Editing a nanobody against a RelE/ParE family toxin

The target was a bacterial type II toxin-antitoxin system RelE/ParE family toxin: MSYKIIPTEYFKQQVRRLQKSYPHIRNDLKGLSKILRQNHKAGRALGRGIYKIRLKSSDIPKGKRGGYRVITYVVDEEQKIRLLTIYIKPKKTTITDDEIMRIVQKEGLI

The starting binder was this nanobody, numbered sequentially along its chain: EVQLVESGGGVVQPGGSLRLSCVASRITYRLGAIAWYRQTPGNQRDWLATIYRNGSTYYADSVKGRFTVSRDNAKNTVYLQMNSLRPEDTALYYCRDLFYDYWGQGTLVTVSS

The predicted pose of the binder on its target:
Amino acid sequence: MSYKIIPTEYFKQQVRRLQKSYPHIRNDLKGLSKILRQNHKAGRALGRGIYKIRLKSSDIPKGKRGGYRVITYVVDEEQKIRLLTIYIKPKKTTITDDEIMRIVQKEGLI
Amino acid sequence: EVQLVESGGGVVQPGGSLRLSCVASRITYRLGAIAWYRQTPGNQRDWLATIYRNGSTYYADSVKGRFTVSRDNAKNTVYLQMNSLRPEDTALYYCRDLFYDYWGQGTLVTVSS
Repeated sequence: MSYKIIPTEYFKQQVRRLQKSYPHIRNDLKGLSKILRQNHKAGRALGRGIYKIRLKSSDIPKGKRGGYRVITYVVDEEQKIRLLTIYIKPKKTTITDDEIMRIVQKEGLI
Repeated sequence: EVQLVESGGGVVQPGGSLRLSCVASRITYRLGAIAWYRQTPGNQRDWLATIYRNGSTYYADSVKGRFTVSRDNAKNTVYLQMNSLRPEDTALYYCRDLFYDYWGQGTLVTVSS
């Protein structure tokens, strides 16, 4: 019953960029897989099957606020969870619907 | 306001074939990822197949090998080729723009001897 987790090319690109400042990001992303196995619709619903998940960063000092935000696109019919993008607070505080739409279009999910 | 329009339904004998078409009501709207569904009275719509703009396809197990989804982006049209039709395939068939959740009104397929 597990949905297949598929990182988009844009998501992979963002991971590579973040890794320069957050070297343990790939290990931290193992926690994301655990969250999504338990609940494929984890996080806050943004509509149209899109969700925002908070994920702790081991590279943020203990006691400081922040962490990764992962945007997913869940397609129940195909039992797939696509990872659209990742960003880190506080460097980026929010993501707009227009940014999400551009990613969806670029990845051919439209 | 965008609506999808299905066509190509009709009456066919078991073992026959039909090709359904899905277009947009507005000529300027480019179809996105299109999914096909079917529905019998009193039941939920069943997902059959999806095709993305890049041509990637996915199928429900119930129709693999018999149904083929395709698209012609120059004509802004998505097709569902249905082969080896069975009486159980009798249903109202819909296309849906998956991301924007636009639906058609459906085209009826009846498989009867």

All structures and binding changes here were computed, not measured in the lab.

The first mutant combined Y to M at position 52 in CDR2 with three CDR3 edits: L to Y at position 98, F to T at position 99 and Y to E at position 100. Under these edits, predicted affinity moved sharply downward. In the starting binder, Y52 hydrogen-bonded to target E78, L98 made little contact, and F99 and Y100 covered a largely hydrophobic target patch around M101. The mutant could not be placed reliably. Losing three aromatic contacts at once was a plausible cause, and the starting binder remained the parent.

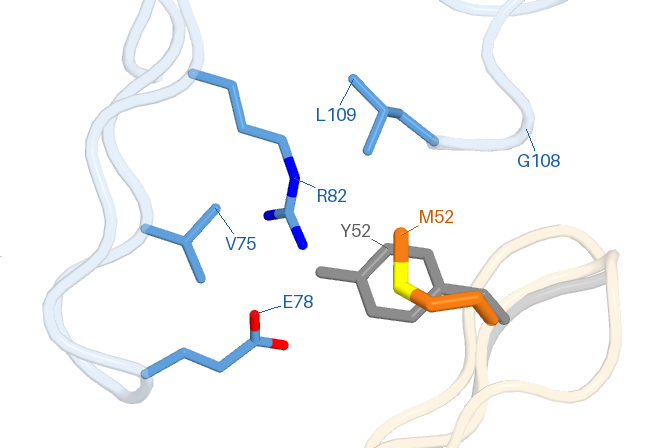
Y to M at position 52, laid onto the earlier design's pose near target E78 and L109, with the old side chain gray, the new one orange and target residues blue. These views use one predicted model apiece and draw its polar contacts as dashes; the text follows the consensus of the predictions, so the two can differ.

With S to E at position 56 and L to R at position 98, the binder was predicted to engage the target more strongly than the parent did. S56 in CDR2 had lacked a steady partner, and L98 had only grazed target V75 and E77. Now E56 formed a salt bridge with target R82, and R98 formed one with target E77. Both edits put an opposite charge beside a charged target residue, so either or both may have helped. This mutant became the parent.

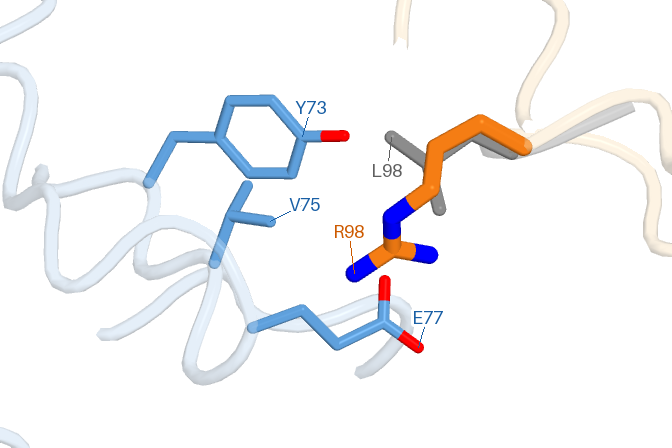
L to R at position 98, with target Y73, V75 and E77.

A mutant carrying R to N at position 53, E to D at position 56, Y to E at position 58 and F to Y at position 99 lost much of its predicted affinity. In the parent, E56 and Y58 both bonded to target R82, R53 lay against target G108, and F99 packed on target R48, M101 and I110. No dependable pose emerged to separate the four effects, and the parent was kept.

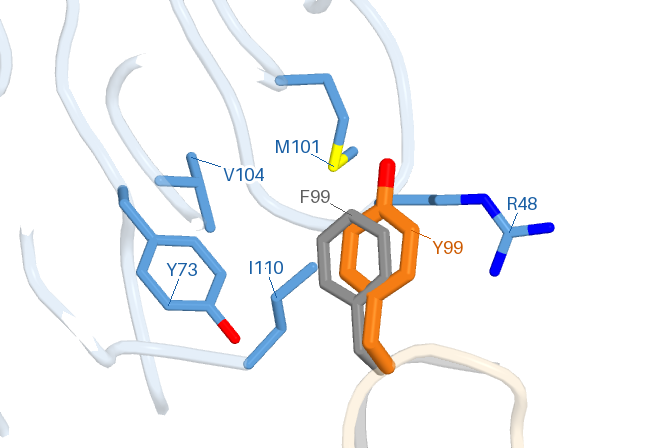
F to Y at position 99, with target R48, Y73, M101, V104 and I110.

Given R to G at position 53 alone, predicted binding stayed about level. Glycine gave up the arginine's packing on target G108 and its hydrogen bond to the backbone of target I110, but kept the backbone-to-backbone bond with G108. The long side chain therefore seemed dispensable here. The edit was not carried forward.

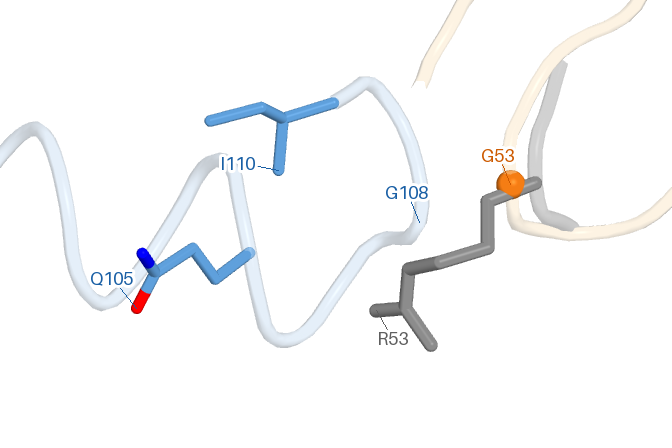
R to G at position 53, with target Q105, G108 and I110.

Under A to F at position 33, R to M at position 53, N to M at position 54 and R to N at position 96, modelled affinity fell steeply. The edits put a bulky ring in CDR1 near target L109 and I110, replaced an asparagine that bonded to the backbone of target E107 and G108, and removed the charge that R96 paired with target E77. Without a trustworthy pose, no one edit could be blamed. The parent stood.

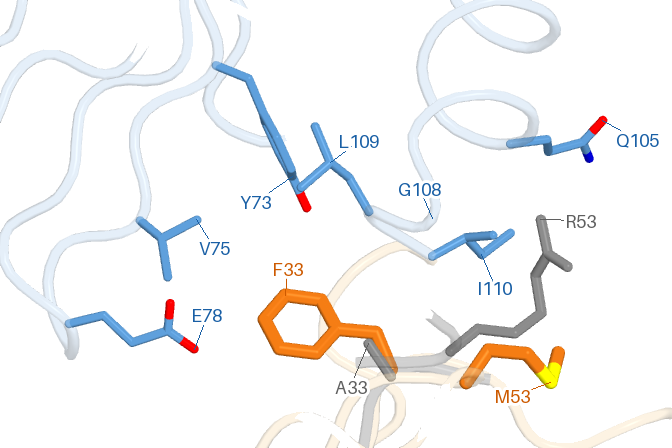
A to F at position 33 and R to M at position 53, with target V75, G108, L109 and I110.

The variant with T to L at position 50 was predicted to engage the target far less strongly than the parent did. T50 in CDR2 had hydrogen-bonded to target E78, whereas leucine, with no polar group, only brushed V75 and E78. The binder's framework residues Y37 and W47 also lost their packing on target E77 and E78. In this parent, leucine apparently offered too little in exchange, and it was set aside.

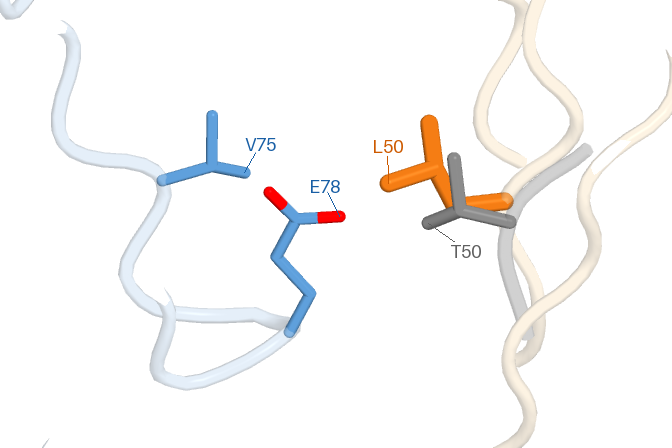
T to L at position 50, with target V75 and E78.

The mutant with T to K at position 50 and Y to R at position 58 lost predicted affinity. K50 formed salt bridges with target E77 and E78, and R58 formed another with E78. However, R58 sat near the like charge of target K80, the tyrosine's hydrogen bond to target R82 was gone, and binder Y37 and W47 lost contacts. These costs may have outweighed the new charge pairs. The parent was unchanged.

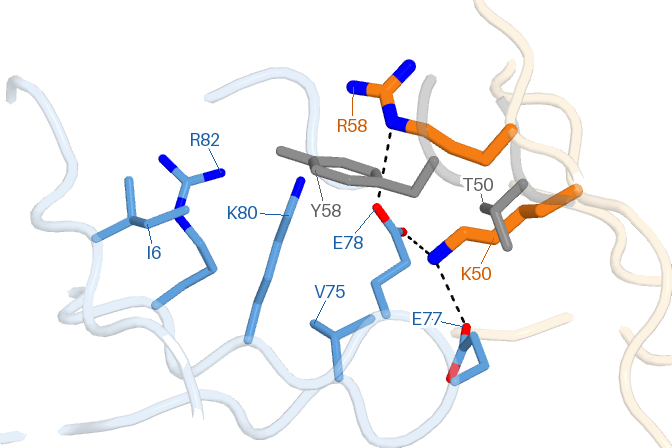
T to K at position 50 and Y to R at position 58, with target E77, E78, K80 and R82.

Given T to S at position 28, A to L at position 33, T to L at position 50 and Y to N at position 52, predicted binding rose. Position 28 had no steady contact before or after. L33 packed on target V75, L50 packed on target E77 and E78, and the smaller N52 kept the tyrosine's hydrogen bond to E78. Binder E56 and Y58 also gained bonds to target K80, although Y37 and W47 again lost contacts. Leucine at position 50 had been costly alone, so its effect seemed to depend on its neighbours, perhaps on the reshaping at positions 33 and 52. All four edits passed into the new parent.

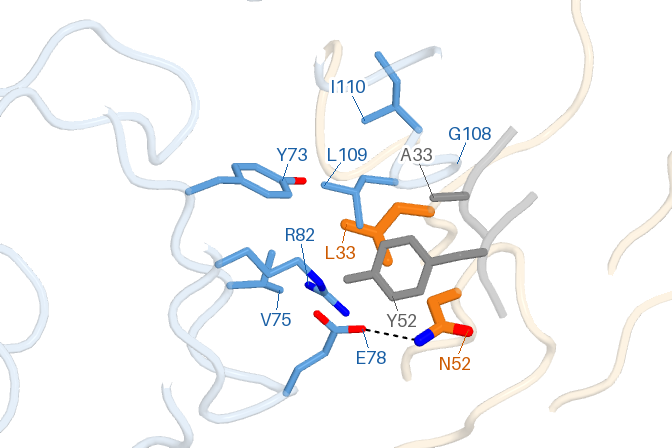
A to L at position 33 and Y to N at position 52, with target V75, E78, L109 and I110.

Under L to R at position 50, R to M at position 53, Y to L at position 58 and Y to P at position 100, expected affinity moved far downward. Y58 had hydrogen-bonded to target K80, which a leucine side chain cannot do. Y100 had packed on target M101 and I110 and bonded to R48 and Q105, and proline both removes that ring and constrains the backbone. The pose was too uncertain to show which change mattered, and the parent was retained.

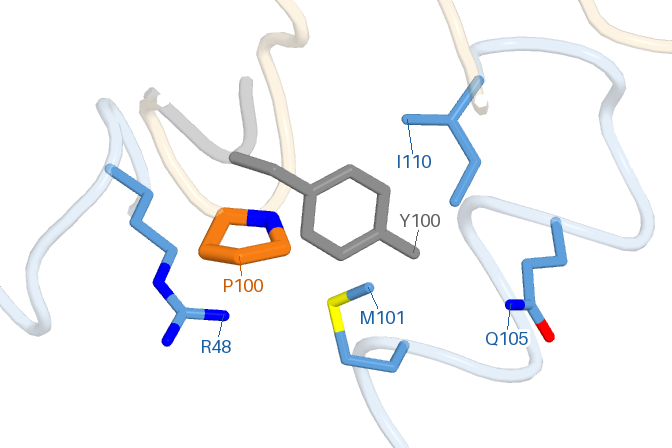
Y to P at position 100, with target R48, M101, Q105 and I110.

The variant with R to G at position 53, now made in this later parent, was predicted to engage the target more strongly than the parent did. R53 had packed on target G108 and I110. G53 instead made a backbone-to-backbone hydrogen bond with G108, while binder N54 regained its bonds to the backbone of target E107 and G108, and L33 reached target I110. Binder N52 lost its bond to target E78. Glycine probably let CDR2 settle against the target's loop, recovering bonds that the earlier parent already had when the same edit was neutral. This mutant became the parent.

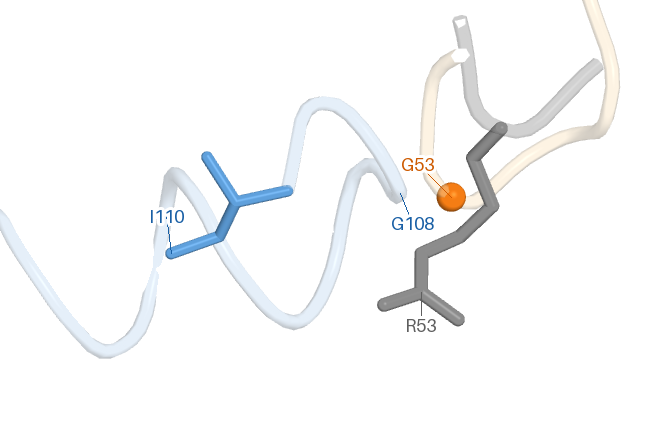
R to G at position 53, with target G108 and I110.

The mutant with Y to K at position 58 and F to I at position 99 suffered a large loss of predicted affinity. Y58 had hydrogen-bonded to target K80 and R82, both of which a lysine could repel. F99 had spread over target R48, I50, Y73, M101 and I110, a surface that branched isoleucine might cover poorly. Both explanations were tentative because no convincing pose was found. The parent stayed.

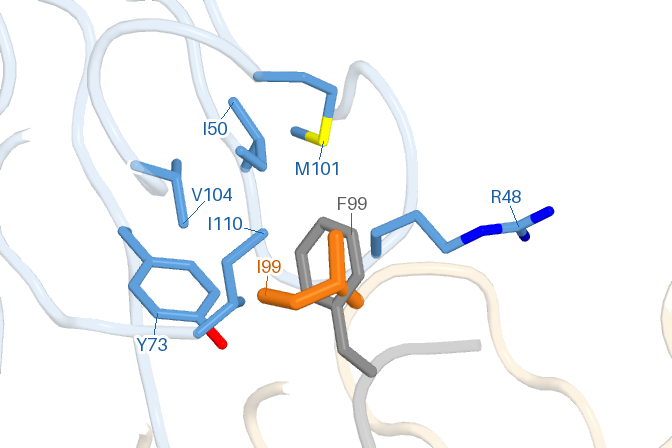
F to I at position 99, with target R48, I50, Y73, M101, V104 and I110.

Given L to I at position 33 and F to Y at position 99, predicted binding dropped. I33 still packed on target V75 and I110, and Y99 kept most of the phenylalanine's contacts, trading target I50 for V104. A hydroxyl may suit that greasy patch poorly, but contacts were also gained elsewhere, and the interface gave no clear explanation. Neither edit was kept.

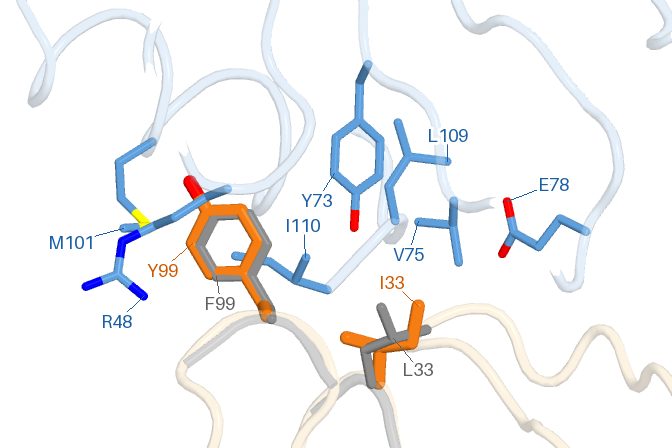
L to I at position 33 and F to Y at position 99, with target Y73, V75, M101 and I110.

Under R to N at position 98, computed affinity moved downward. R98 had packed on target V75 and E77 and formed a salt bridge with E77, which the short, neutral asparagine hardly reached. As a lone edit, this supported a role for the arginine's length and charge. The parent kept R98.

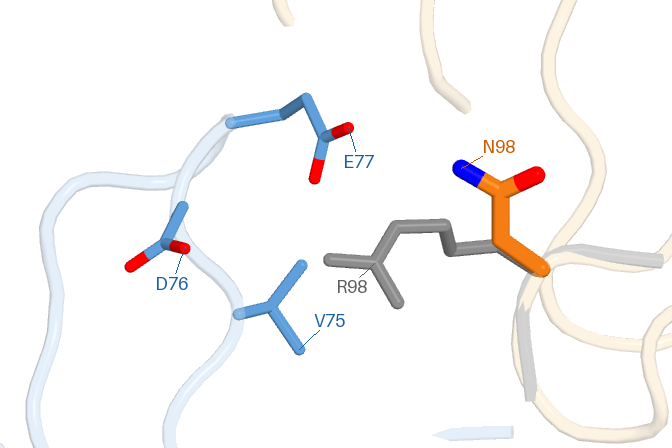
R to N at position 98, with target V75, D76 and E77.

The variant with R to S at position 98 and Y to H at position 100 was predicted to engage the target less strongly than the parent did. S98 had no steady contact, and H100 only skimmed target R48, where the tyrosine had packed. Losing the salt bridge to target E77 fitted the previous result, though the histidine's share was unknown. Both edits were discarded.

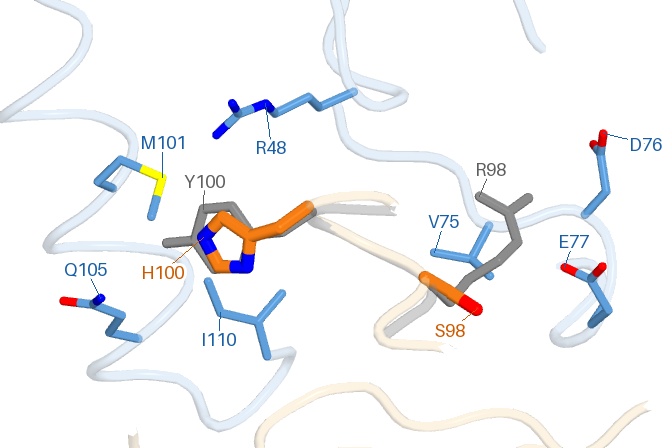
R to S at position 98 and Y to H at position 100, with target R48, V75, E77 and M101.

The mutant with L to G at position 33 and L to N at position 50 lost predicted affinity heavily. G33 made a backbone bond with target I110 and N50 hydrogen-bonded to target E78, but the packing of both leucines vanished. Binder R98 also switched from target E77 to E78, and F99 came off target R48. The new hydrogen bonds apparently could not replace the lost bulk, and the parent was kept.

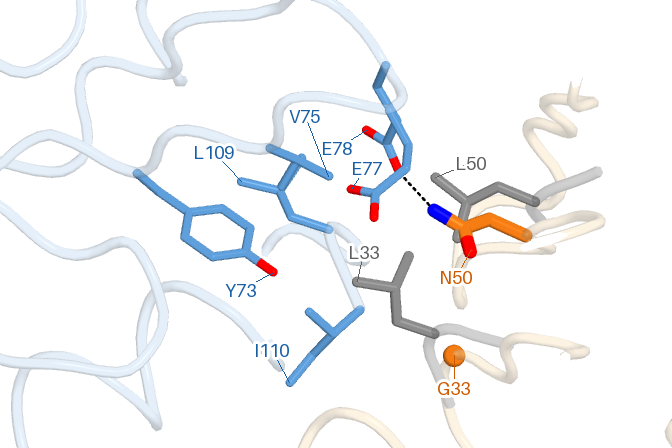
L to G at position 33 and L to N at position 50, with target V75, E77, E78 and I110.

Given G to Y at position 32 and L to F at position 33, predicted binding dropped sharply. Y32 packed on target I110, which glycine had scarcely touched, and F33 retained the leucine's partners, while binder R98 lost its packing on target V75. Two rings may have crowded CDR1, but the contacts alone did not account for so large a fall. The parent stood.

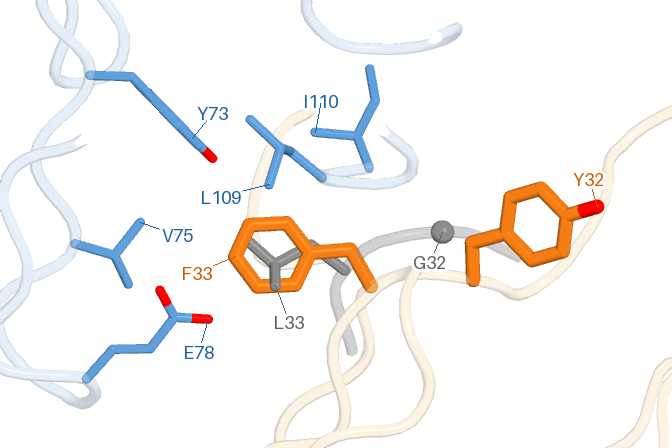
G to Y at position 32 and L to F at position 33, with target V75, L109 and I110.

Under N to P at position 52 and N to S at position 54, modelled affinity moved downward. Position 52 touched the target only lightly either way. S54 held on to target G108 but lacked the asparagine's bond to the E107 backbone. Binder G53 lost its bond to G108, and E56 traded target R82 for K80, suggesting that CDR2 had shifted. These edits were not kept.

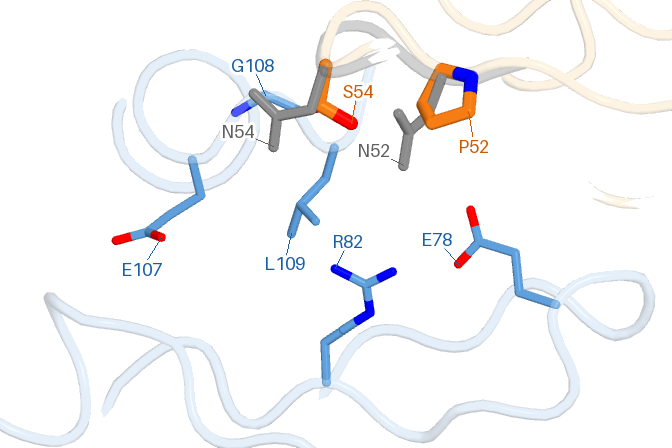
N to P at position 52 and N to S at position 54, with target E78, R82, E107 and G108.

The best design overall carried S28, L33, L50, N52, G53, E56 and R98. It had a confidently modelled interface and was predicted to bind far better than the starting nanobody: EVQLVESGGGVVQPGGSLRLSCVASRISYRLGLIAWYRQTPGNQRDWLALINGNGETYYADSVKGRFTVSRDNAKNTVYLQMNSLRPEDTALYYCRDRFYDYWGQGTLVTVSS

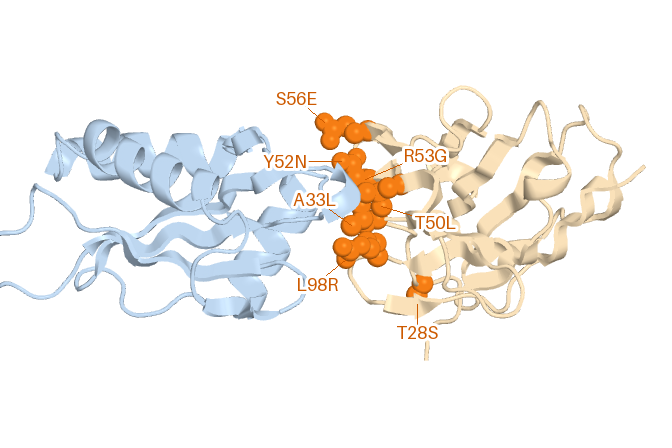
The whole final complex, with the target pale blue, the binder pale orange and the side chains that differ from the start as orange spheres.

Against this target, the predictions favored a long, positive side chain at binder position 98 for target E77, and an acidic one at position 56 with tyrosine at position 58 for target K80 and R82. They favored phenylalanine at position 99 on the patch around target I50, Y73, M101 and I110, with Y100 beside target R48. Leucine suited position 33, against target V75 and I110, and suited position 50, against target E78, only with its accompanying edits. G53 and N54 served to hold the target's backbone at E107 and G108.

The predictions argued against short, neutral side chains at position 98. On the weaker evidence of combined edits, they also disfavored a positive charge at position 58, replacing F99 or Y100, and either glycine or an aromatic ring at position 33.